# Mutating a minibinder against a bacterial CRM domain-containing protein

The target was a bacterial CRM domain-containing protein, possibly a single domain of a longer chain. Its site consisted of helices bearing small, hydrophobic and charged side chains, bordered by loops containing proline and basic residues.

Target sequence: MTSASKKPLPPKLTSKQASYLRGLAHSLDPVVRLGKGGITDGALAEVARALEAHELIKVRLEREADIETSELTEAAQSIGAAVAGHVGRVFILYRRHPKKPKIELPRAAKASAP

Starting 84-residue minibinder: SELAEAALLALEYFIDYRSQNPVSARAARFMARLLRRYRPSTEELRERYRRKYRRLERELRRARDPEKRAAIRIVMAAIEEVLR

This is the structural model for those sequences.
Amino acid sequence: MTSASKKPLPPKLTSKQASYLRGLAHSLDPVVRLGKGGITDGALAEVARALEAHELIKVRLEREADIETSELTEAAQSIGAAVAGHVGRVFILYRRHPKKPKIELPRAAKASAP
Amino acid sequence: SELAEAALLALEYFIDYRSQNPVSARAARFMARLLRRYRPSTEELRERYRRKYRRLERELRRARDPEKRAAIRIVMAAIEEVLR
Repeated sequence: MTSASKKPLPPKLTSKQASYLRGLAHSLDPVVRLGKGGITDGALAEVARALEAHELIKVRLEREADIETSELTEAAQSIGAAVAGHVGRVFILYRRHPKKPKIELPRAAKASAP
Repeated sequence: SELAEAALLALEYFIDYRSQNPVSARAARFMARLLRRYRPSTEELRERYRRKYRRLERELRRARDPEKRAAIRIVMAAIEEVLR
């Protein structure tokens, strides 16, 4: 009944896919900033809404944010998002829309030639 | 509210993600916080939450790893609270 294109979403990005997303994200401005309060409920909700609208976003950790990469990664995972990477304190998050994807990821690399 | 629909969607993403990848209790706590903040406002949304709860119940019965069980229980507790 359901088509494979709808689910399952790939929760783990290949290195090629992450690199592709980082390239696409280059020109984006951060849509969410995390400060002294850390990963607040409001901030997490904003991230989820932004991912639903755009699939690919940047989140900036302000200098006063005492947030470890693992904590941010877990927060992203809590809403089904993957971290494609970061540049300094700006993290690149991705979550494929299940019905209206806008970004087509490069497929996983085929088996390597000998 | 529309945020409640977004929270439910995030829950659906989370359940699918963790069916294929382990998650920590901390990741589950982030999900739980979101659910408690943006509670379902319609009976249609509440029924969708009940279906996710039943999915998690089945997974809990199969789970043996204490950390996995803890993560599932954290989210189930949040759903119980928002449904009353």

All structures and binding effects described here were computed, and none was measured. Each mutant was made from the parent sequence, meaning the best design at that point. Mutations always refer to the binder, and target residues are marked as such.

## 1. Arg18 to Met, Gln20 to Tyr

In helix 1, Arg18 had no stable target contact, and Gln20 grazed target Pro8 and Leu9. Predicted binding was improved, and both mutations were kept. Met18 found no partner, Tyr20 brushed target Leu9, and binder Phe14 gained packing against target Gln77. That packing may have helped, though neither mutation could be credited alone.

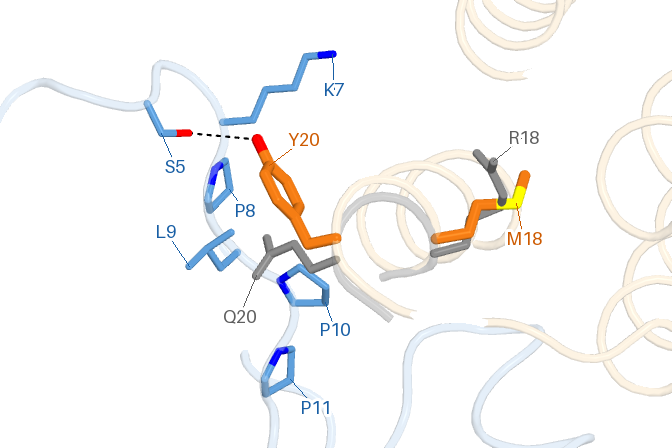
Gln20 to Tyr and Arg18 to Met, with old side chains gray, new ones orange, and target residues, including Pro8 and Leu9, blue. Dashes in these pictures mark polar contacts in a single prediction; the discussion ignores those that don't recur across predictions.

## 2. Leu9 to Asn

Leu9, in helix 1, lightly touched target Glu52. The mutation was predicted to be advantageous and entered the parent sequence. Asn9 made an equally faint contact, so the reason was unclear, although a polar amide may suit a neighbouring carboxylate better than leucine does.

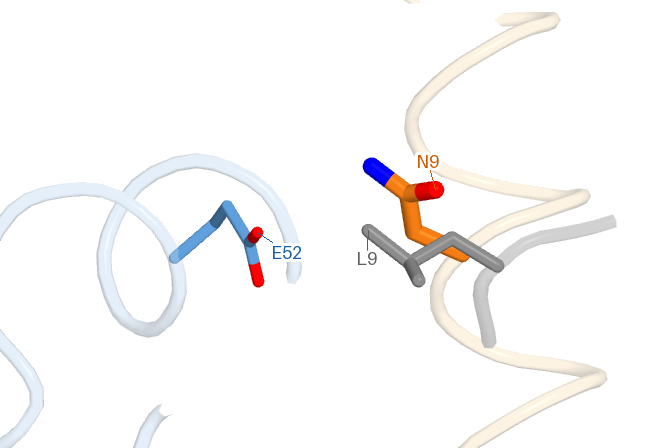
Leu9 to Asn beside target Glu52.

## 3. Phe30 to Arg, Tyr38 to His

Phe30 in helix 2 lay against target Ile39, Leu44, Glu71 and Ala75, while loop residue Tyr38 met target Asp41 and Ala45. Predicted binding was greatly reduced, and the parent sequence stood. The mutant could not be placed reliably on the target. Putting a charge into a largely hydrophobic patch was one plausible cause.

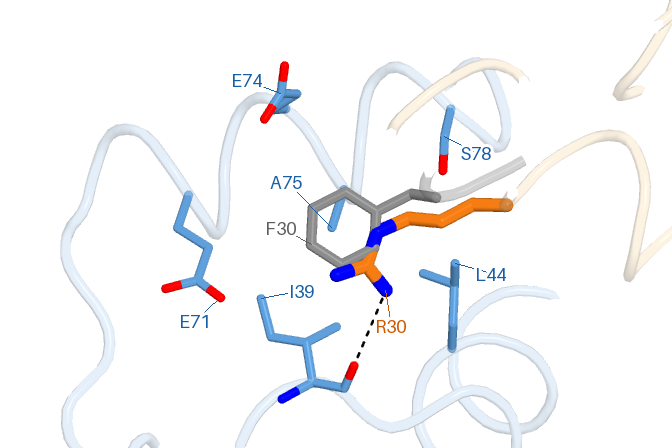
Phe30 to Arg, with target Ile39, Leu44, Glu71 and Ala75.

## 4. Tyr20 to Phe, Phe30 to Met

Tyr20 rested on target Pro8, and Phe30 covered the patch around target Leu44. The pair was predicted to weaken binding and was dropped. Phe20 had no lasting contact, and Met30 reached only target Ala75, although binder Ala27 gained target Ser78. Flexible methionine probably covered the patch less fully than a ring.

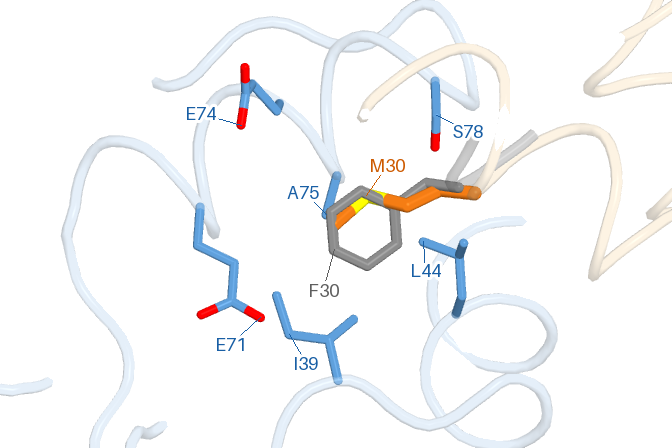
Phe30 to Met, with target Ile39, Leu44, Ala75 and Ser78.

## 5. Tyr20 to Arg, Leu34 to Phe

Tyr20 touched target Pro8, and Leu34 in helix 2 sat against target Ala45. These mutations were predicted to be strongly damaging and were discarded. Arg20 skimmed target Leu9, while Phe34 reached target Leu44, Ala45 and Ile79. Binder Tyr13 traded its hydrogen bond to target Glu52 for one to the backbone of target Arg96, and binder Ala6 lost target Arg49. Extra bulk at position 34 may have disturbed the seating of helix 1.

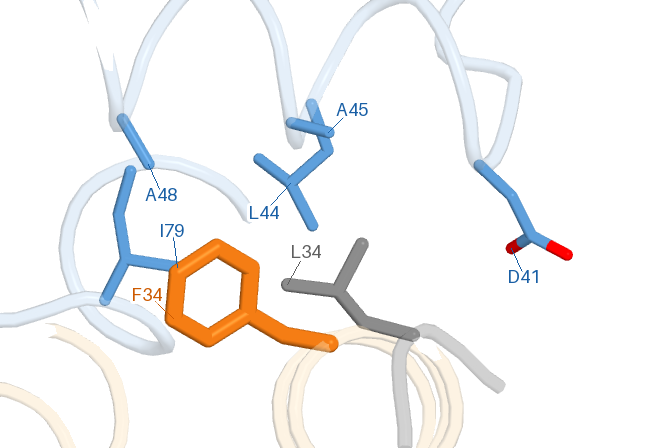
Leu34 to Phe among target Leu44, Ala45 and Ile79.

## 6. Leu3 to Glu, Tyr13 to Phe

In helix 1, Leu3 grazed target Ala45 and Arg49, while Tyr13 hydrogen-bonded to target Glu52 and leaned on target Arg95 and Pro98. Predicted binding was reduced, so neither mutation was retained. Glu3 formed a salt bridge with target Arg49, and Phe13 preserved the packing without the hydrogen bond. Losing the hydroxyl perhaps outweighed the new charge pair.

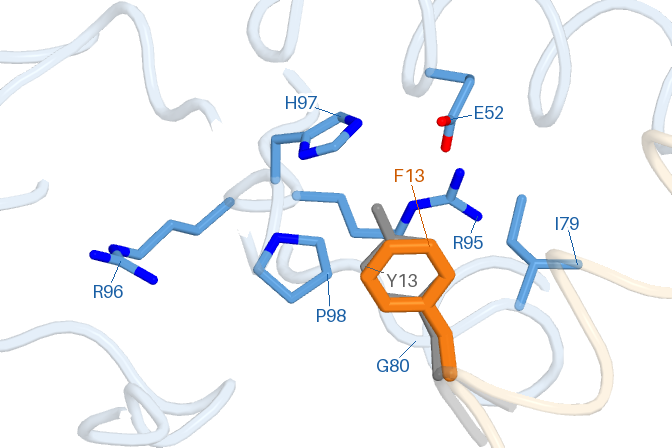
Tyr13 to Phe, with target Glu52, Arg95 and Pro98.

## 7. Arg26 to Lys, Phe30 to Leu

Arg26 in helix 2 hydrogen-bonded to target Ser70, lay along target Glu71 and formed a salt bridge with target Glu74. Phe30 occupied the adjacent hydrophobic patch. The mutant was set aside because predicted binding was sharply reduced. Lys26 held only target Glu74, and Leu30 met only target Ala75 and Ser78. Similar charge and hydrophobicity apparently could not replace the original shapes.

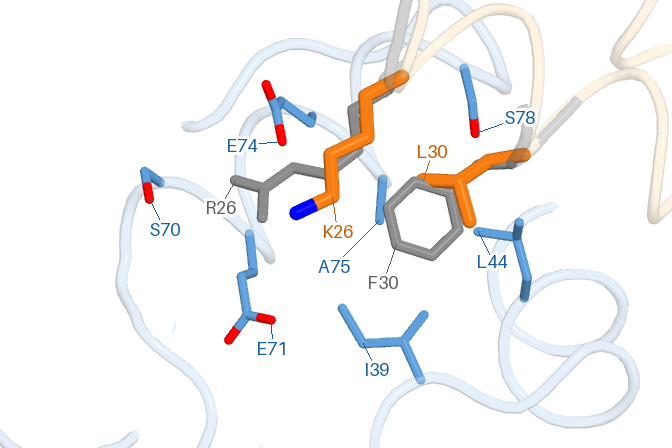
Phe30 to Leu and Arg26 to Lys, with target Leu44, Ser70, Glu74 and Ala75.

## 8. Asn21 to Ile

Loop residue Asn21 contacted target Pro11. Isoleucine was predicted to be damaging, leaving the parent sequence as it was. Ile21 added target Lys12 to that contact, but binder Phe14 lost target Gln77. A branched side chain may have fitted the loop poorly.

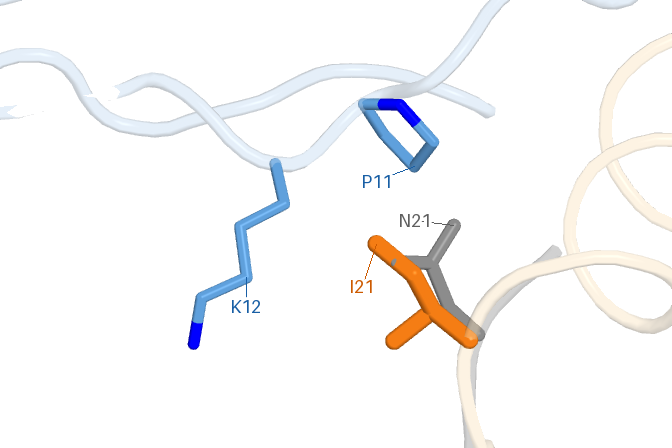
Asn21 to Ile near target Pro11 and Lys12.

## 9. Glu2 to Asp, Glu12 to Trp

In helix 1, Glu2 formed a salt bridge with target Arg49, whereas Glu12 had no regular target partner. The mutations were predicted to weaken binding and were not adopted. Trp12 reached target Pro8 and Pro98, but binder Asp2 and Ala6 both lost target Arg49. Aspartate may have been too short to sustain the bridge.

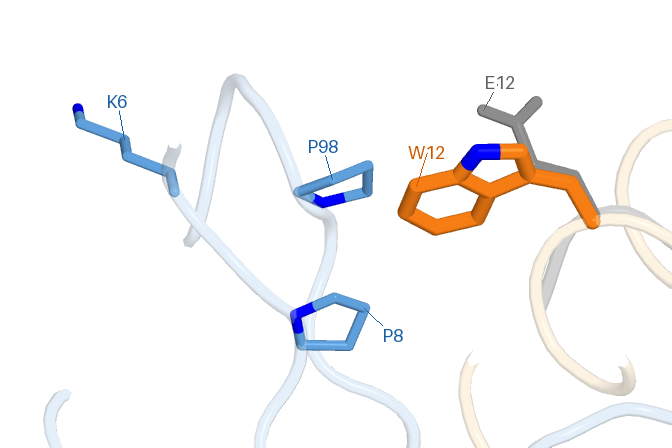
Glu12 to Trp, with target Lys6, Pro8 and Pro98.

## 10. Ser24 to Lys

Ser24, in the loop before helix 2, hydrogen-bonded to target Glu74. This single mutation was predicted to be severely damaging and was rejected. Lys24 made no persistent contact, the binder shifted, and its Ala6 left target Arg49. The small hydroxyl probably helped position the binder in a way that long lysine could not, despite its complementary charge.

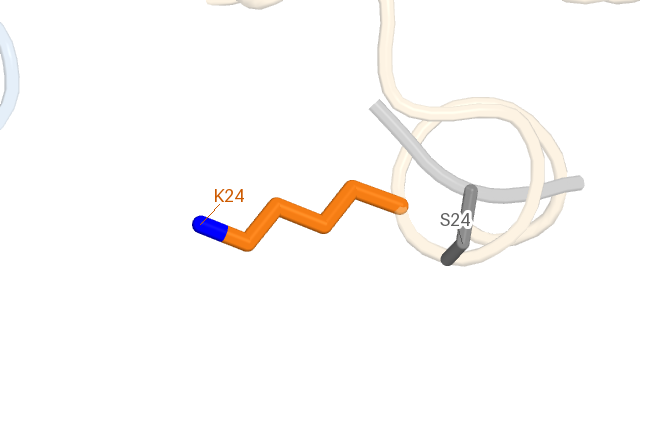
Ser24 to Lys, with the old binder overlaid on the new pose.

## 11. Tyr13 to Trp, Tyr17 to Val

Tyr13 engaged target Glu52, Arg95 and Pro98. One turn along, Tyr17 touched target Pro11 and hydrogen-bonded to target Gln77. Predicted binding was much reduced, and the parent sequence remained. Trp13 kept its packing and added target Pro8, while Val17 retained only target Pro11. Both hydrogen bonds vanished, along with packing by binder Ala6, Phe14 and Tyr20, which together likely explained the decline.

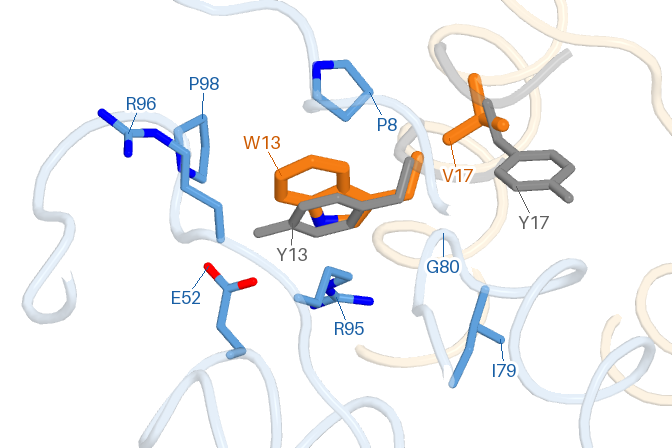
Tyr13 to Trp and Tyr17 to Val, with target Pro8, Glu52, Arg95 and Pro98.

## 12. Asn9 to Leu, Arg37 to Leu

Asn9 brushed target Glu52, and Arg37 in helix 2 lay against target Asp41. Together the mutations were predicted to weaken binding substantially, and both were dropped. The leucines kept those contacts, but binder Tyr13 lost its hydrogen bond and binder Tyr20 left target Pro8. Hydrophobic groups beside carboxylates seemed unfavorable, consistent with mutant 2.

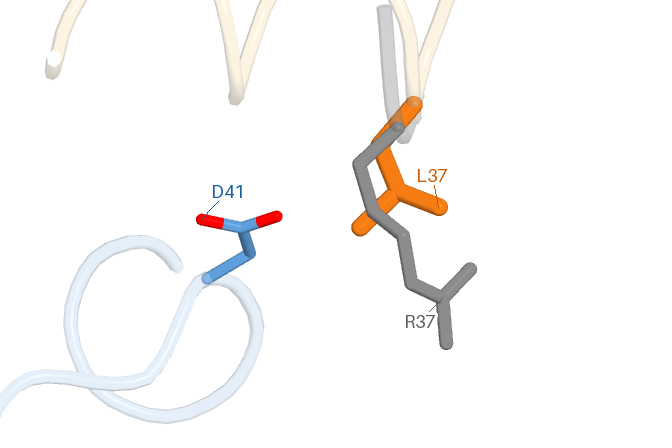
Arg37 to Leu beside target Asp41.

## 13. Leu3 to Asn, Ala6 to Thr

Early in helix 1, Leu3 only skimmed target Ala45 and Arg49, and Ala6 rested on that arginine. Predicted binding was improved, making this mutant the parent sequence. Asn3 hydrogen-bonded to target Arg49, while Thr6 packed against target Ala45 and Arg49. The pair probably secured this end of the helix, though their contributions were not separated.

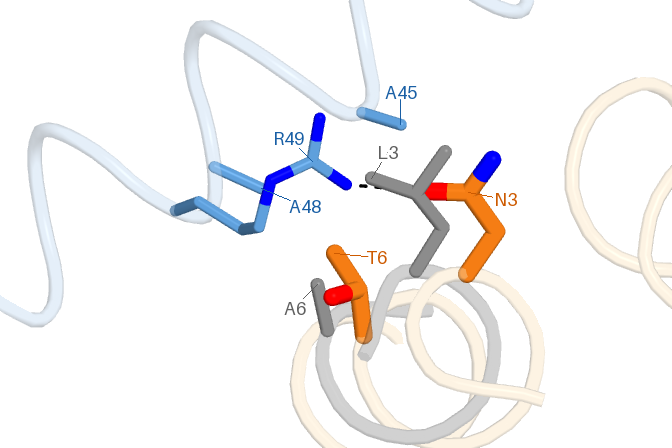
Ala6 to Thr and Leu3 to Asn, with target Ala45, Ala48 and Arg49.

## 14. Tyr20 to Asp

In the new parent sequence, Tyr20 leaned on target Lys7. Aspartate was predicted to be damaging and was not kept. Asp20 had no stable partner, binder Thr6 and Tyr13 lost some packing, and binder Tyr17 lost its hydrogen bond to target Gln77. The ring may have steadied contacts along helix 1.

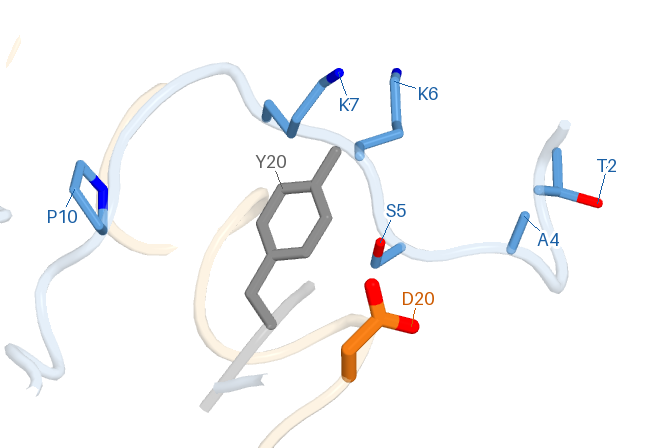
Tyr20 to Asp, with target Ser5, Lys6, Lys7 and Pro10.

## 15. Leu34 to Tyr, Tyr38 to His

Both original residues touched target Asp41, and Leu34 also met target Ala45. With predicted binding greatly reduced, the mutant was discarded. Tyr34 contacted target Ala45 and Ile79, His38 grazed target Ala45, and binder Asn3 and Thr6 lost their partners. As in mutant 5, binder Tyr13 gained target Gly80 and Arg96, again suggesting that a ring at position 34 displaced helix 1.

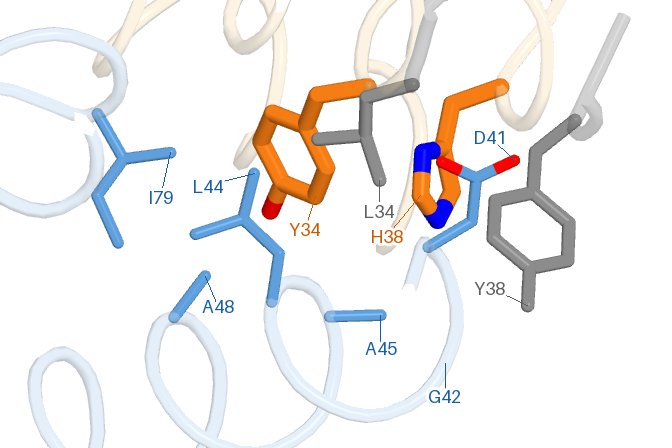
Leu34 to Tyr and Tyr38 to His, with target Asp41, Ala45 and Ile79.

## 16. Tyr13 to Val, Arg26 to Asn

Tyr13 contacted target Glu52, Arg95 and Pro98, while Arg26 spanned target Ser70, Glu71 and Glu74. The combination was predicted to be highly damaging and was not carried forward. Val13 touched only target Gly80, and Asn26 met target Glu74 without a salt bridge. Both replacements probably lacked the reach for the original polar interactions.

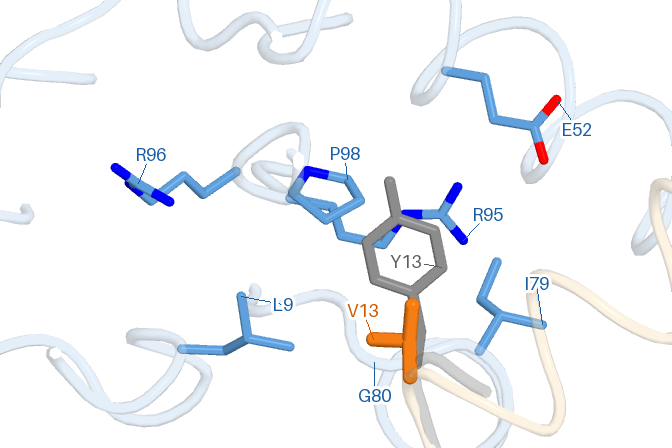
Tyr13 to Val, with target Glu52, Gly80, Arg95 and Pro98.

## 17. Tyr20 to Asp, Phe30 to Thr

Tyr20 rested on target Lys7, and Phe30 covered target Ile39, Leu44, Glu71, Glu74 and Ala75. The mutations were predicted to weaken binding greatly, so the parent sequence stood. Asp20 formed a salt bridge with target Lys7, which also hydrogen-bonded to binder Ser19 but lay near the like charge of binder Arg55. Thr30 touched only target Ser78, and binder Tyr13, Phe14 and Tyr17 lost contacts. Since Asp20 alone had cost less, uncovering the hydrophobic patch likely deepened the loss.

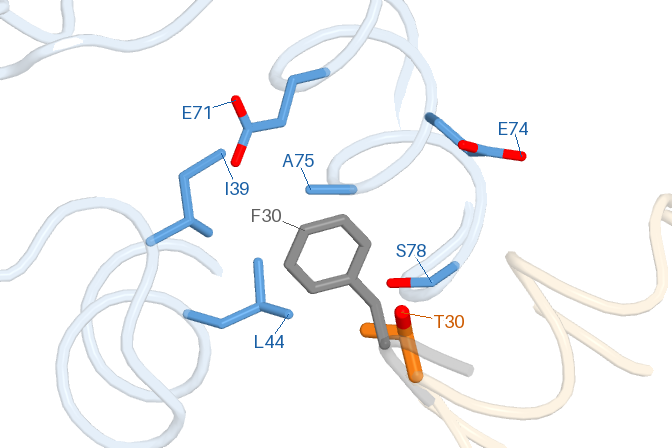
Phe30 to Thr, with target Ile39, Leu44, Ala75 and Ser78.

## The best design and what the target favors

Mutant 13 was the best overall: SENAETALNALEYFIDYMSYNPVSARAARFMARLLRRYRPSTEELRERYRRKYRRLERELRRARDPEKRAAIRIVMAAIEEVLR

It carried Leu3 to Asn, Ala6 to Thr, Leu9 to Asn, Arg18 to Met and Gln20 to Tyr. Predicted binding was greatly improved over the start, and the interface was modelled with confidence.

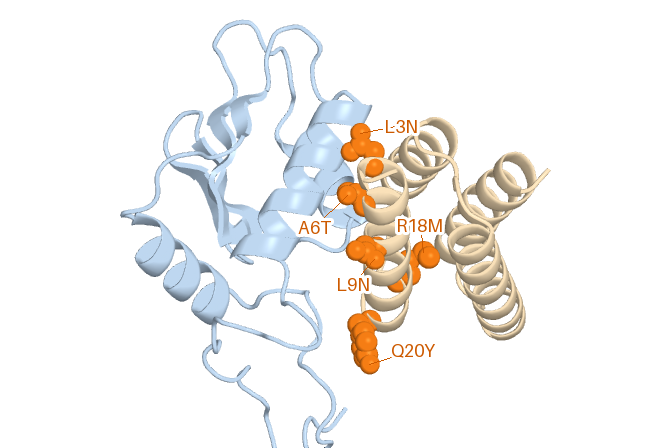
The whole final complex, with the target pale blue, the binder pale orange and side chains differing from the start as orange spheres.

On binder helix 2, the predictions favored a broad ring, Phe30, over target Ile39, Leu44 and Ala75, with the more modest Leu34 beside it. They also favored polar partners for the nearby acids: binder Ser24 and Arg26 at target Glu74, and probably binder Arg37 at target Asp41. Binder Arg33 also paired with that aspartate but was never varied.

On helix 1, they favored Tyr13 and Tyr17, which combined packing with hydrogen bonds to target Glu52 and Gln77, along with Tyr20 and a polar Asn9. Binder Glu2, Asn3 and Thr6 offered target Arg49 a salt bridge, a hydrogen bond and compact packing.

The predictions argued against non-aromatic residues at binder position 30, rings at 34, lysine at 24, isoleucine at 21 and replacing the interface tyrosines, although much of this evidence came from paired mutations. New contacts generally failed to compensate when established ones were lost.